Design review of a nanobody against arsenate reductase

The target was arsenate reductase from Flavobacteriales, possibly a single domain of it: MNFFLHLSTCNTCKKIIKELNLSKYNIEIIDVKKTPITLAQIEKIYNKIGSYKSLINKRAQLLKQKKIDSKKITELEAKELLNDHYTFLKRPILFYNGKVFVGNSKKEVEMAKKWINEQ

The starting nanobody, numbered sequentially like the target, was: QVQLVESGGGLVQAGDSLRVSCAGSGFTFSLYYLGWFRQAPGKEREFVASISQNGNTKYADSVRGRFTISRDNAESMMYLQMNSLKPEDTAVYYCAAVFMLRGPPSEGDVYTYWGQGTQVTVSS

The predicted pose of the binder on its target:
Amino acid sequence: MNFFLHLSTCNTCKKIIKELNLSKYNIEIIDVKKTPITLAQIEKIYNKIGSYKSLINKRAQLLKQKKIDSKKITELEAKELLNDHYTFLKRPILFYNGKVFVGNSKKEVEMAKKWINEQ
Amino acid sequence: QVQLVESGGGLVQAGDSLRVSCAGSGFTFSLYYLGWFRQAPGKEREFVASISQNGNTKYADSVRGRFTISRDNAESMMYLQMNSLKPEDTAVYYCAAVFMLRGPPSEGDVYTYWGQGTQVTVSS
Repeated sequence: MNFFLHLSTCNTCKKIIKELNLSKYNIEIIDVKKTPITLAQIEKIYNKIGSYKSLINKRAQLLKQKKIDSKKITELEAKELLNDHYTFLKRPILFYNGKVFVGNSKKEVEMAKKWINEQ
Repeated sequence: QVQLVESGGGLVQAGDSLRVSCAGSGFTFSLYYLGWFRQAPGKEREFVASISQNGNTKYADSVRGRFTISRDNAESMMYLQMNSLKPEDTAVYYCAAVFMLRGPPSEGDVYTYWGQGTQVTVSS
């Protein structure tokens, strides 16, 4: 199943949804605050990227609050964090037809746009 | 690989004190709830004590006031100070760990990682 993980309060994410015209594709657009990411979704992303730590939002306030040094956690611990709270996940994430795109950089968004249009 | 290794068990007399230790490796020790469990011959494994990542402790009624659990996150060590030991404290003592976001510290079936155990024998 294809999905786009975001926060509905994120203006950059709103712009990306419009730029990629995601509403016209068979993609489940998910606000991860309202609908937490599932283990199945985490595993699908992991299977393509190869690292849970690479998905950790290092600026998450909850890391400071819990005194977690994101540089020193293990892959297992990163998986636990991603499954616990939406703030630990980098956003946005597009999973579309077996490819994953992470973040809001121009390069990443352009690669996602090309991929979607070639399908 | 996560590992927990107990040490410090032995044979002591009733009324003696003993400290058992648990060394952790392969994980970020400070992010885990830790516990001590024990199993006497022919009996089910039972909860002894637990300590949260914040240092909050819980004890089984049978050991309260006699046993003290502690942790040293810098050295990745957990300890159980056992005072006023009784013959009924005779058991294999196990340390256990679970990621702090995943379970209550006092229920054995929620702990993910277990040590091999150390024998404590209290003779009368």

All structures and effects described here came from computed predictions, not from measurement.

The first mutant, F99R/Y113F, changed two CDR3 residues whose contacts were unknown, since the starting binder could not be placed reliably on the target. It was expected to bind more weakly than that parent sequence. Its placement was also uncertain, leaving no structural explanation.

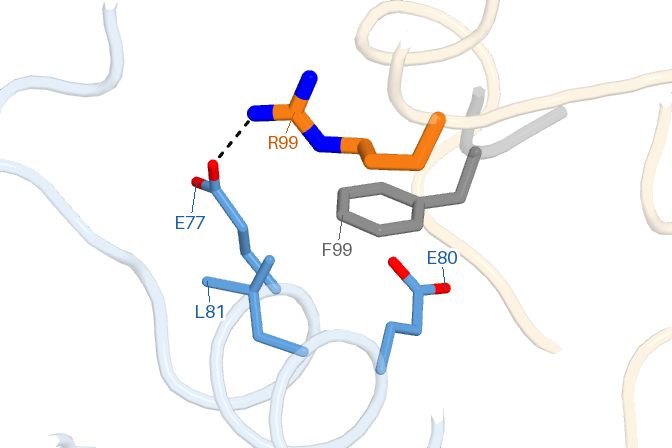
F99R beside target Glu77, Glu80 and Leu81, with the old side chain gray, the new one orange and target residues blue. Throughout, dashed lines are the polar contacts of just the one model drawn; some don't hold up in repeat predictions, and the text doesn't count them.

T28L/F99W put larger hydrophobic side chains in CDR1 and CDR3, again at positions without known partners. The predicted outcome was a decline in binding. No dependable binding mode emerged, and the starting design remained the parent sequence.

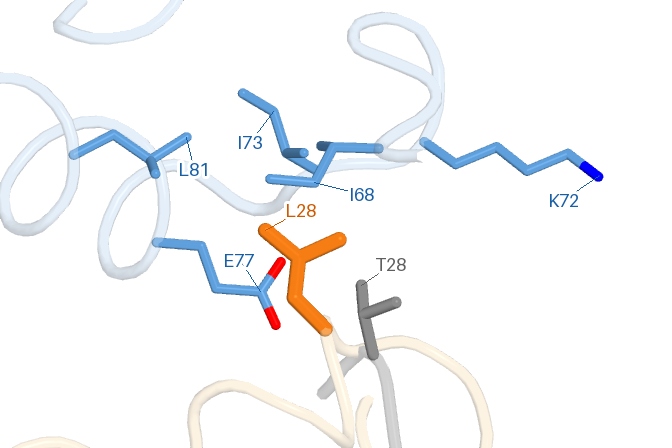
T28L near target Lys72, Ile73 and Glu77.

N54D/R102K added an acid to CDR2 and exchanged one basic residue for another in CDR3, where neither original had defined contacts. Against the parent sequence, the predicted advantage went to the mutant, which was carried forward. The binder now had a credible pose, though neither new residue touched the target consistently, so direct contacts did not explain the gain.

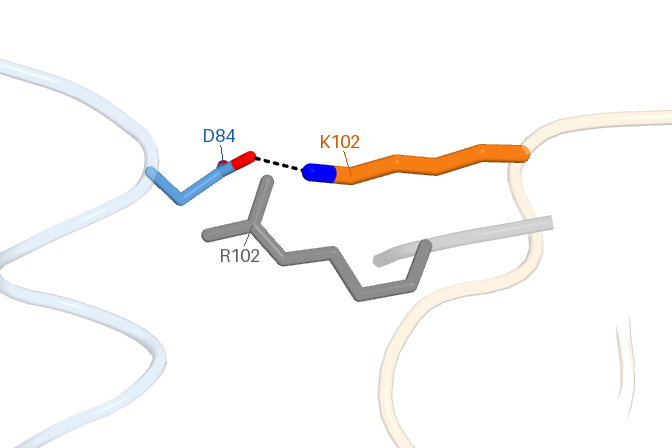
R102K near target Asp84, with the two binders superimposed.

G26I/T28A altered CDR1, where Gly26 grazed target Thr74, and Thr28 hydrogen-bonded to target Glu77 and the backbone of target Lys72. The mutant was modelled as much the weaker binder and had no reliable placement. Losing the threonine hydroxyl may have broken an anchor, although replacing a flexible glycine could also have strained the loop.

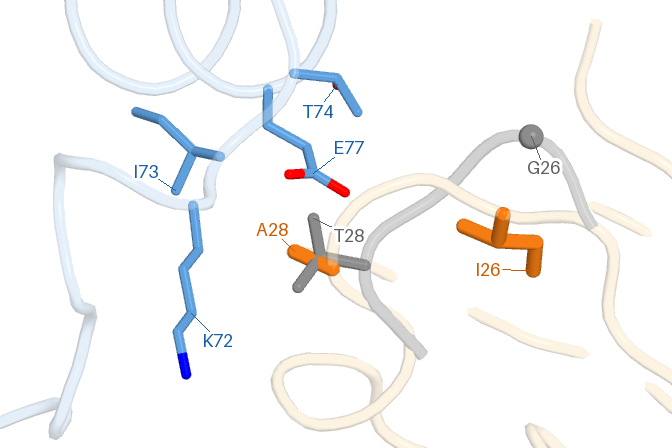
G26I/T28A overlaid on the parent's pose, near target Lys72, Thr74 and Glu77.

F99S removed a ring that rested against Glu77, Glu80 and Leu81 on a target helix. The computed result read as a probable loss in affinity. The pose became uncertain, plausibly because a small polar serine could not cover the surface that phenylalanine had fitted.

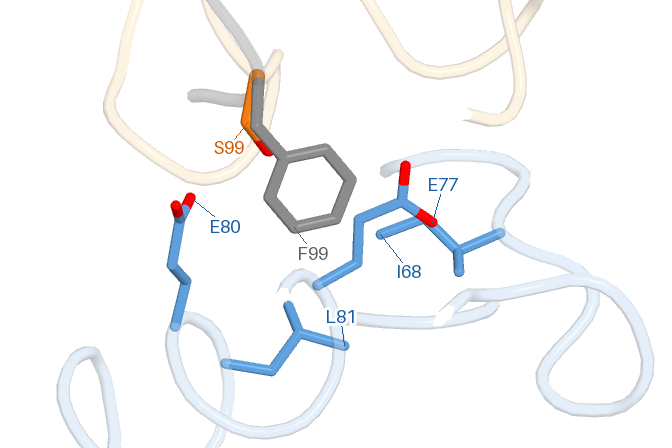
F99S overlaid on the parent's pose, near target Glu77, Glu80 and Leu81.

D54H replaced the binder's Asp54, which had no lasting contact with the target. Weaker binding was expected than for the parent sequence. The mutant could not be placed with confidence, suggesting that aspartate mattered here for a reason the contacts did not reveal.

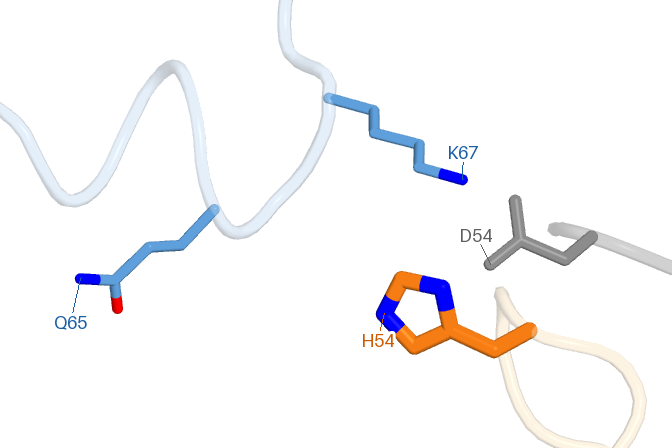
D54H near target Gln65 and Lys67.

Y32H/D54Q changed that aspartate again, along with the binder's Tyr32 in CDR1, which lay against target Glu77 and hydrogen-bonded to it. The outcome was a steep decline in predicted binding, with no settled pose. The shorter histidine may have failed to reach the glutamate, but the loss of Asp54 could have contributed too.

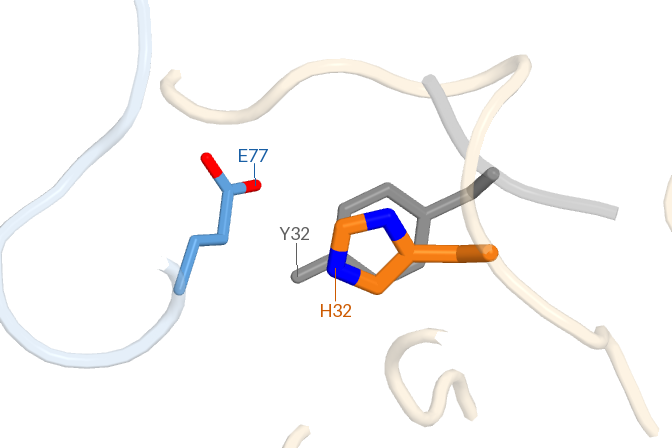
Y32H beside target Glu77.

F99Y/Y113S added a hydroxyl to the ring facing target Glu77, Glu80 and Leu81, and shortened the binder's Tyr113, which brushed target Leu76 and Glu80. The predicted advantage lay heavily with the parent sequence. The mutant's position was unresolved. A hydroxyl may have fitted poorly against the helix, though the two replacements were not separated.

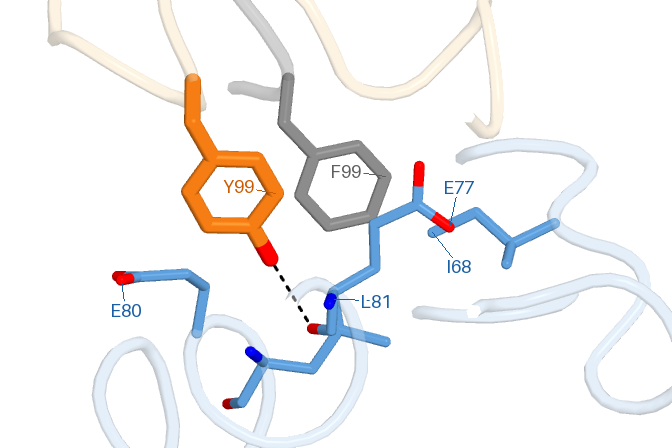
F99Y near target Glu77, Glu80 and Leu81.

F99M exchanged the same helix-facing phenylalanine for a flexible nonpolar chain. The mutant was computed to be by far the weaker binder. It lacked a trustworthy pose, which suggested that hydrophobicity could not substitute for the ring's flat shape. Why methionine fared worse than serine was unclear.

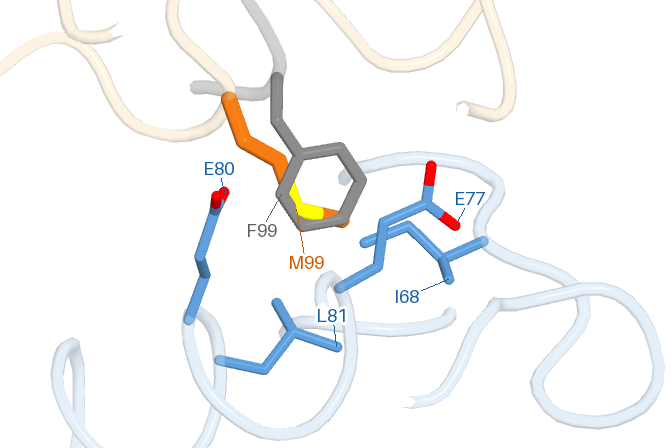
F99M near target Glu77, Glu80 and Leu81.

L31W/F99D enlarged the binder's Leu31, a CDR1 residue leaning on target Ile68, and put an acid in place of Phe99 against the helix. The prediction pointed to a large loss in affinity, and no contacts could be assigned. Repulsion from target Glu77 and Glu80 was one plausible cause, and crowding by tryptophan another.

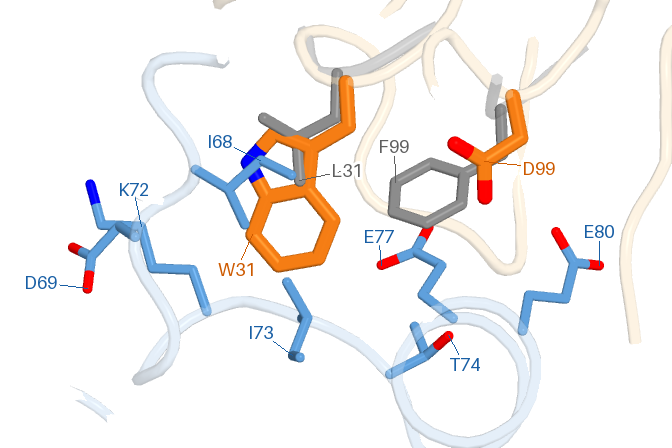
L31W/F99D overlaid on the parent's pose, near target Ile68, Glu77 and Glu80.

G26I/F99M combined replacements at the glycine skimming target Thr74 and the phenylalanine covering the target helix. This mutant was expected to bind far more weakly than the parent sequence. It found no convincing pose. F99M alone had cost heavily, so little could be inferred about the isoleucine.

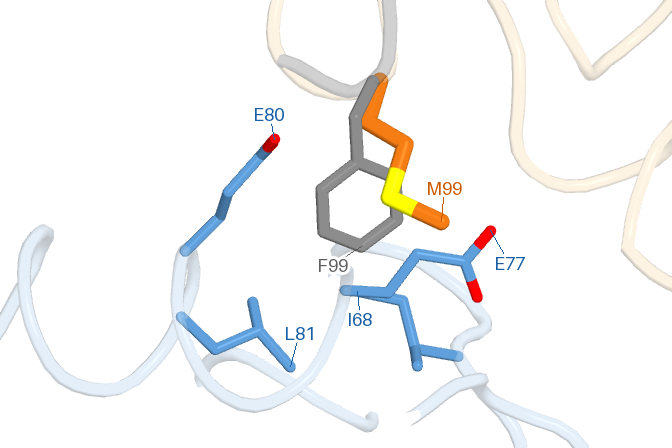
F99M overlaid on the parent's pose, near target Ile68, Glu77, Glu80 and Leu81.

F27R/M100H made two hydrophobic binder residues polar: Phe27, lightly touching target Thr74 and Glu77, and Met100, then without a steady partner. Predicted binding declined sharply. With the placement uncertain, there was no evidence that arginine paired with target Glu77. Either original residue may have helped to shape its loop.

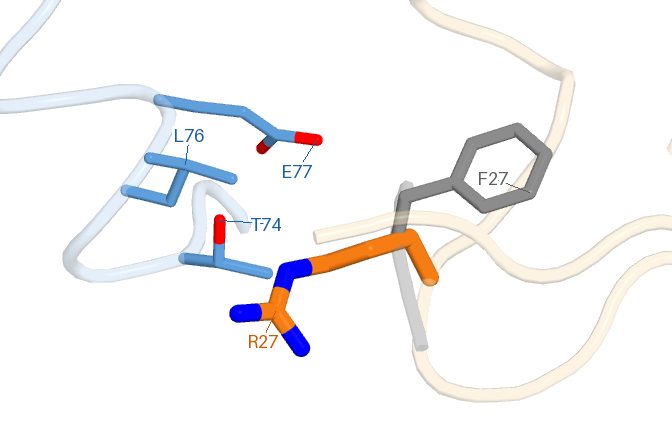
F27R overlaid on the parent's pose, near target Thr74, Leu76 and Glu77.

F99L/Y113F replaced the ring on target Glu77, Glu80 and Leu81 with a branched chain, and removed the hydroxyl from the tyrosine bordering target Leu76 and Glu80. The computed comparison favored the parent sequence. The mutant's contacts were undefined. Leucine probably matched the surface less well than phenylalanine, although Y113F may have shared the blame.

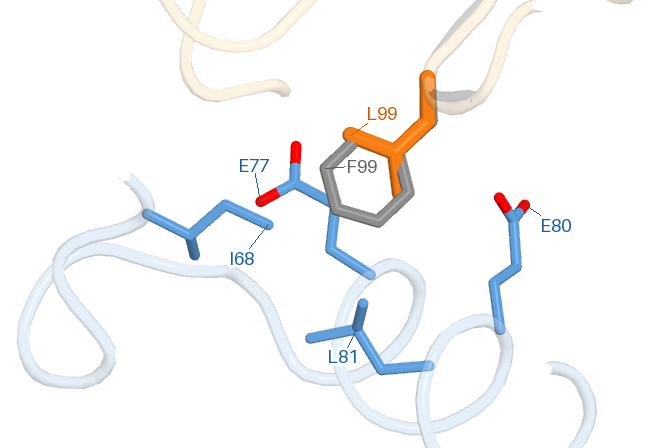
F99L overlaid on the parent's pose, near target Glu77, Glu80 and Leu81.

T28D changed only the threonine that hydrogen-bonded to target Glu77 and the target's Lys72 backbone. The mutant was modelled as the weaker binder, without a dependable pose. A charged aspartate cannot donate a side-chain hydrogen bond and would likely repel the glutamate, consistent with a need for the hydroxyl that alanine had also lacked.

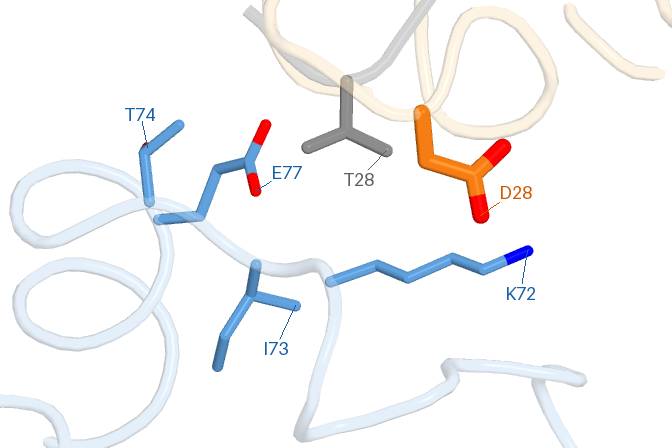
T28D near target Lys72, Thr74 and Glu77.

S30E/P105L altered a CDR1 serine and a CDR3 proline, neither in regular contact with the target. The prediction read as a probable gain in affinity, and the mutant became the parent sequence. Neither new side chain made a steady contact either, so the benefit may have been indirect and could not be assigned to one replacement.

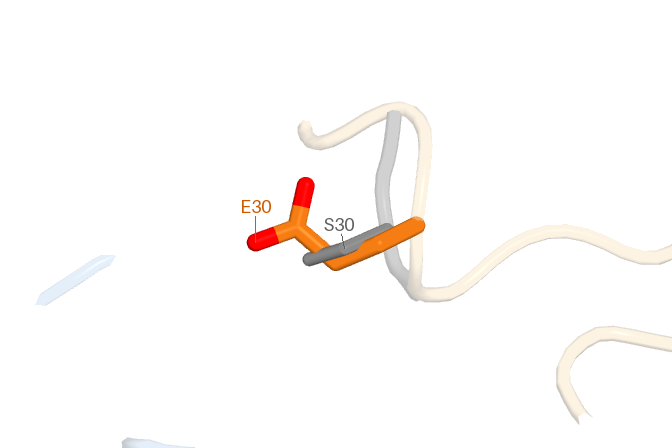
S30E, with no target residue close enough to be drawn.

M100L replaced the CDR3 methionine, which in this parent sequence lay against target Lys66, Leu81 and Asp84. The mutant was expected to bind more tightly and was kept. Leu100 still met target Leu81 and Asp84 but touched Glu80 instead of Lys66. Its compact, branched shape probably sat better along the helix next to the binder's Phe99.

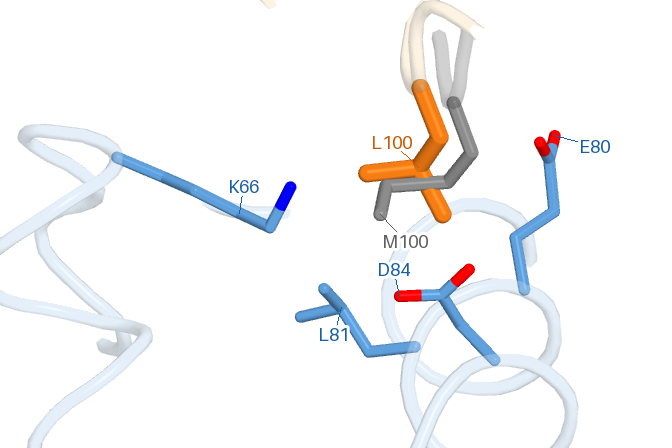
M100L among target Lys66, Glu80, Leu81 and Asp84.

L31F put an aromatic ring in place of the leucine resting on target Ile68. The predicted outcome was essentially no change, and the parent sequence was retained. Phe31 reached target Ile68, Asp69, Lys72 and Ile73. Elsewhere, the binder's Leu100 gained contact with target Lys66, and its Tyr113 hydrogen-bonded to target Glu80. Broader contact alone was apparently not enough.

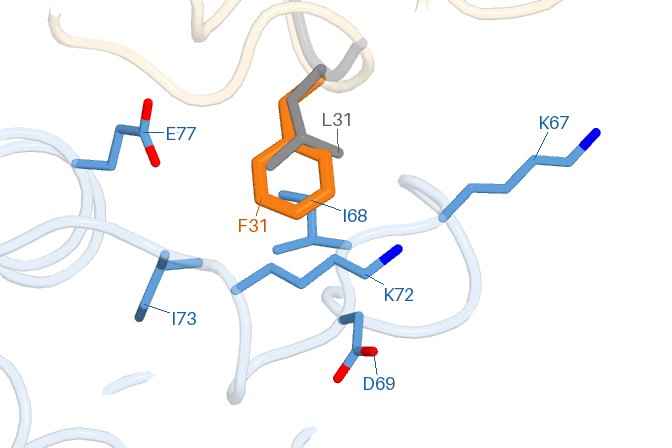
L31F near target Ile68, Asp69, Lys72 and Ile73.

F27I/L31Y changed the phenylalanine grazing target Thr74 and Glu77, together with the leucine on target Ile68. The predicted advantage went to the mutant, which was adopted. Ile27 kept the same light contacts, while Tyr31 lay against target Ile68 and Ile73 and hydrogen-bonded to the backbone of target Asp69. That bond, unavailable to a phenylalanine side chain, was a plausible source of the gain, but neither replacement was tested alone.

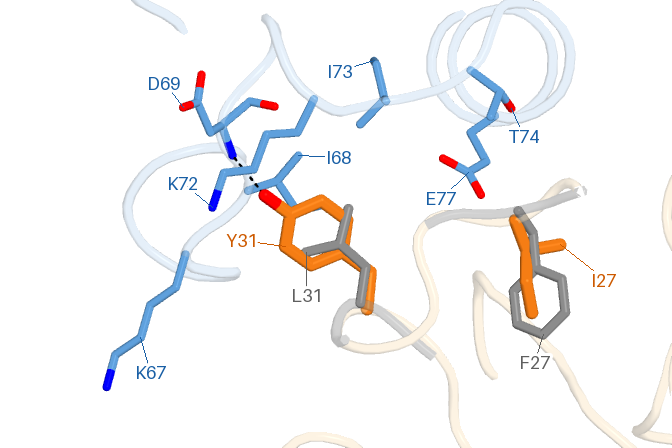
F27I/L31Y near target Ile68, Asp69, Ile73, Thr74 and Glu77.

The best design overall carried F27I/S30E/L31Y/N54D/M100L/R102K/P105L: QVQLVESGGGLVQAGDSLRVSCAGSGITFEYYYLGWFRQAPGKEREFVASISQDGNTKYADSVRGRFTISRDNAESMMYLQMNSLKPEDTAVYYCAAVFLLKGPLSEGDVYTYWGQGTQVTVSS

It was predicted to bind far better than the starting nanobody, with moderate confidence in the modelled interface. In this complex the binder's Glu30 formed a salt bridge with target Lys72, and its Lys102 formed one with target Asp84. Neither pairing had been steady when those residues were introduced.

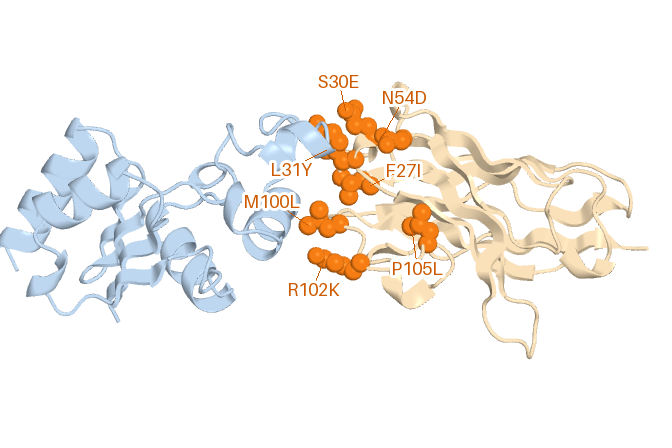
The whole final complex, with the target pale blue, the binder pale orange and side chains that differ from the start as orange spheres.

The predictions favored a binder that engaged both the target loop from Ile68 to Ile73 and the helix face from Glu77 to Asp84. In CDR1 this called for hydroxyl-bearing side chains: Thr28 bonding to target Glu77 and the Lys72 backbone, Tyr32 also bonding to target Glu77, and Tyr31 covering the loop's isoleucines while bonding to its backbone. In CDR3 it called for a plain phenyl ring at position 99 and a branched nonpolar leucine at 100, both against the helix around target Leu81. The binder's Glu30 and Lys102 supplied complementary charges at the edges, and its Asp54 was preferred despite having no steady contact.

The predictions argued against replacing the binder's Phe99, since every mutant that did so fared worse, and against aspartate at 28 or histidine at 54. Isoleucine at 26, arginine at 27, tryptophan at 31 and histidine at 32 or 100 also appeared only in designs predicted to be much weaker, though always alongside another replacement.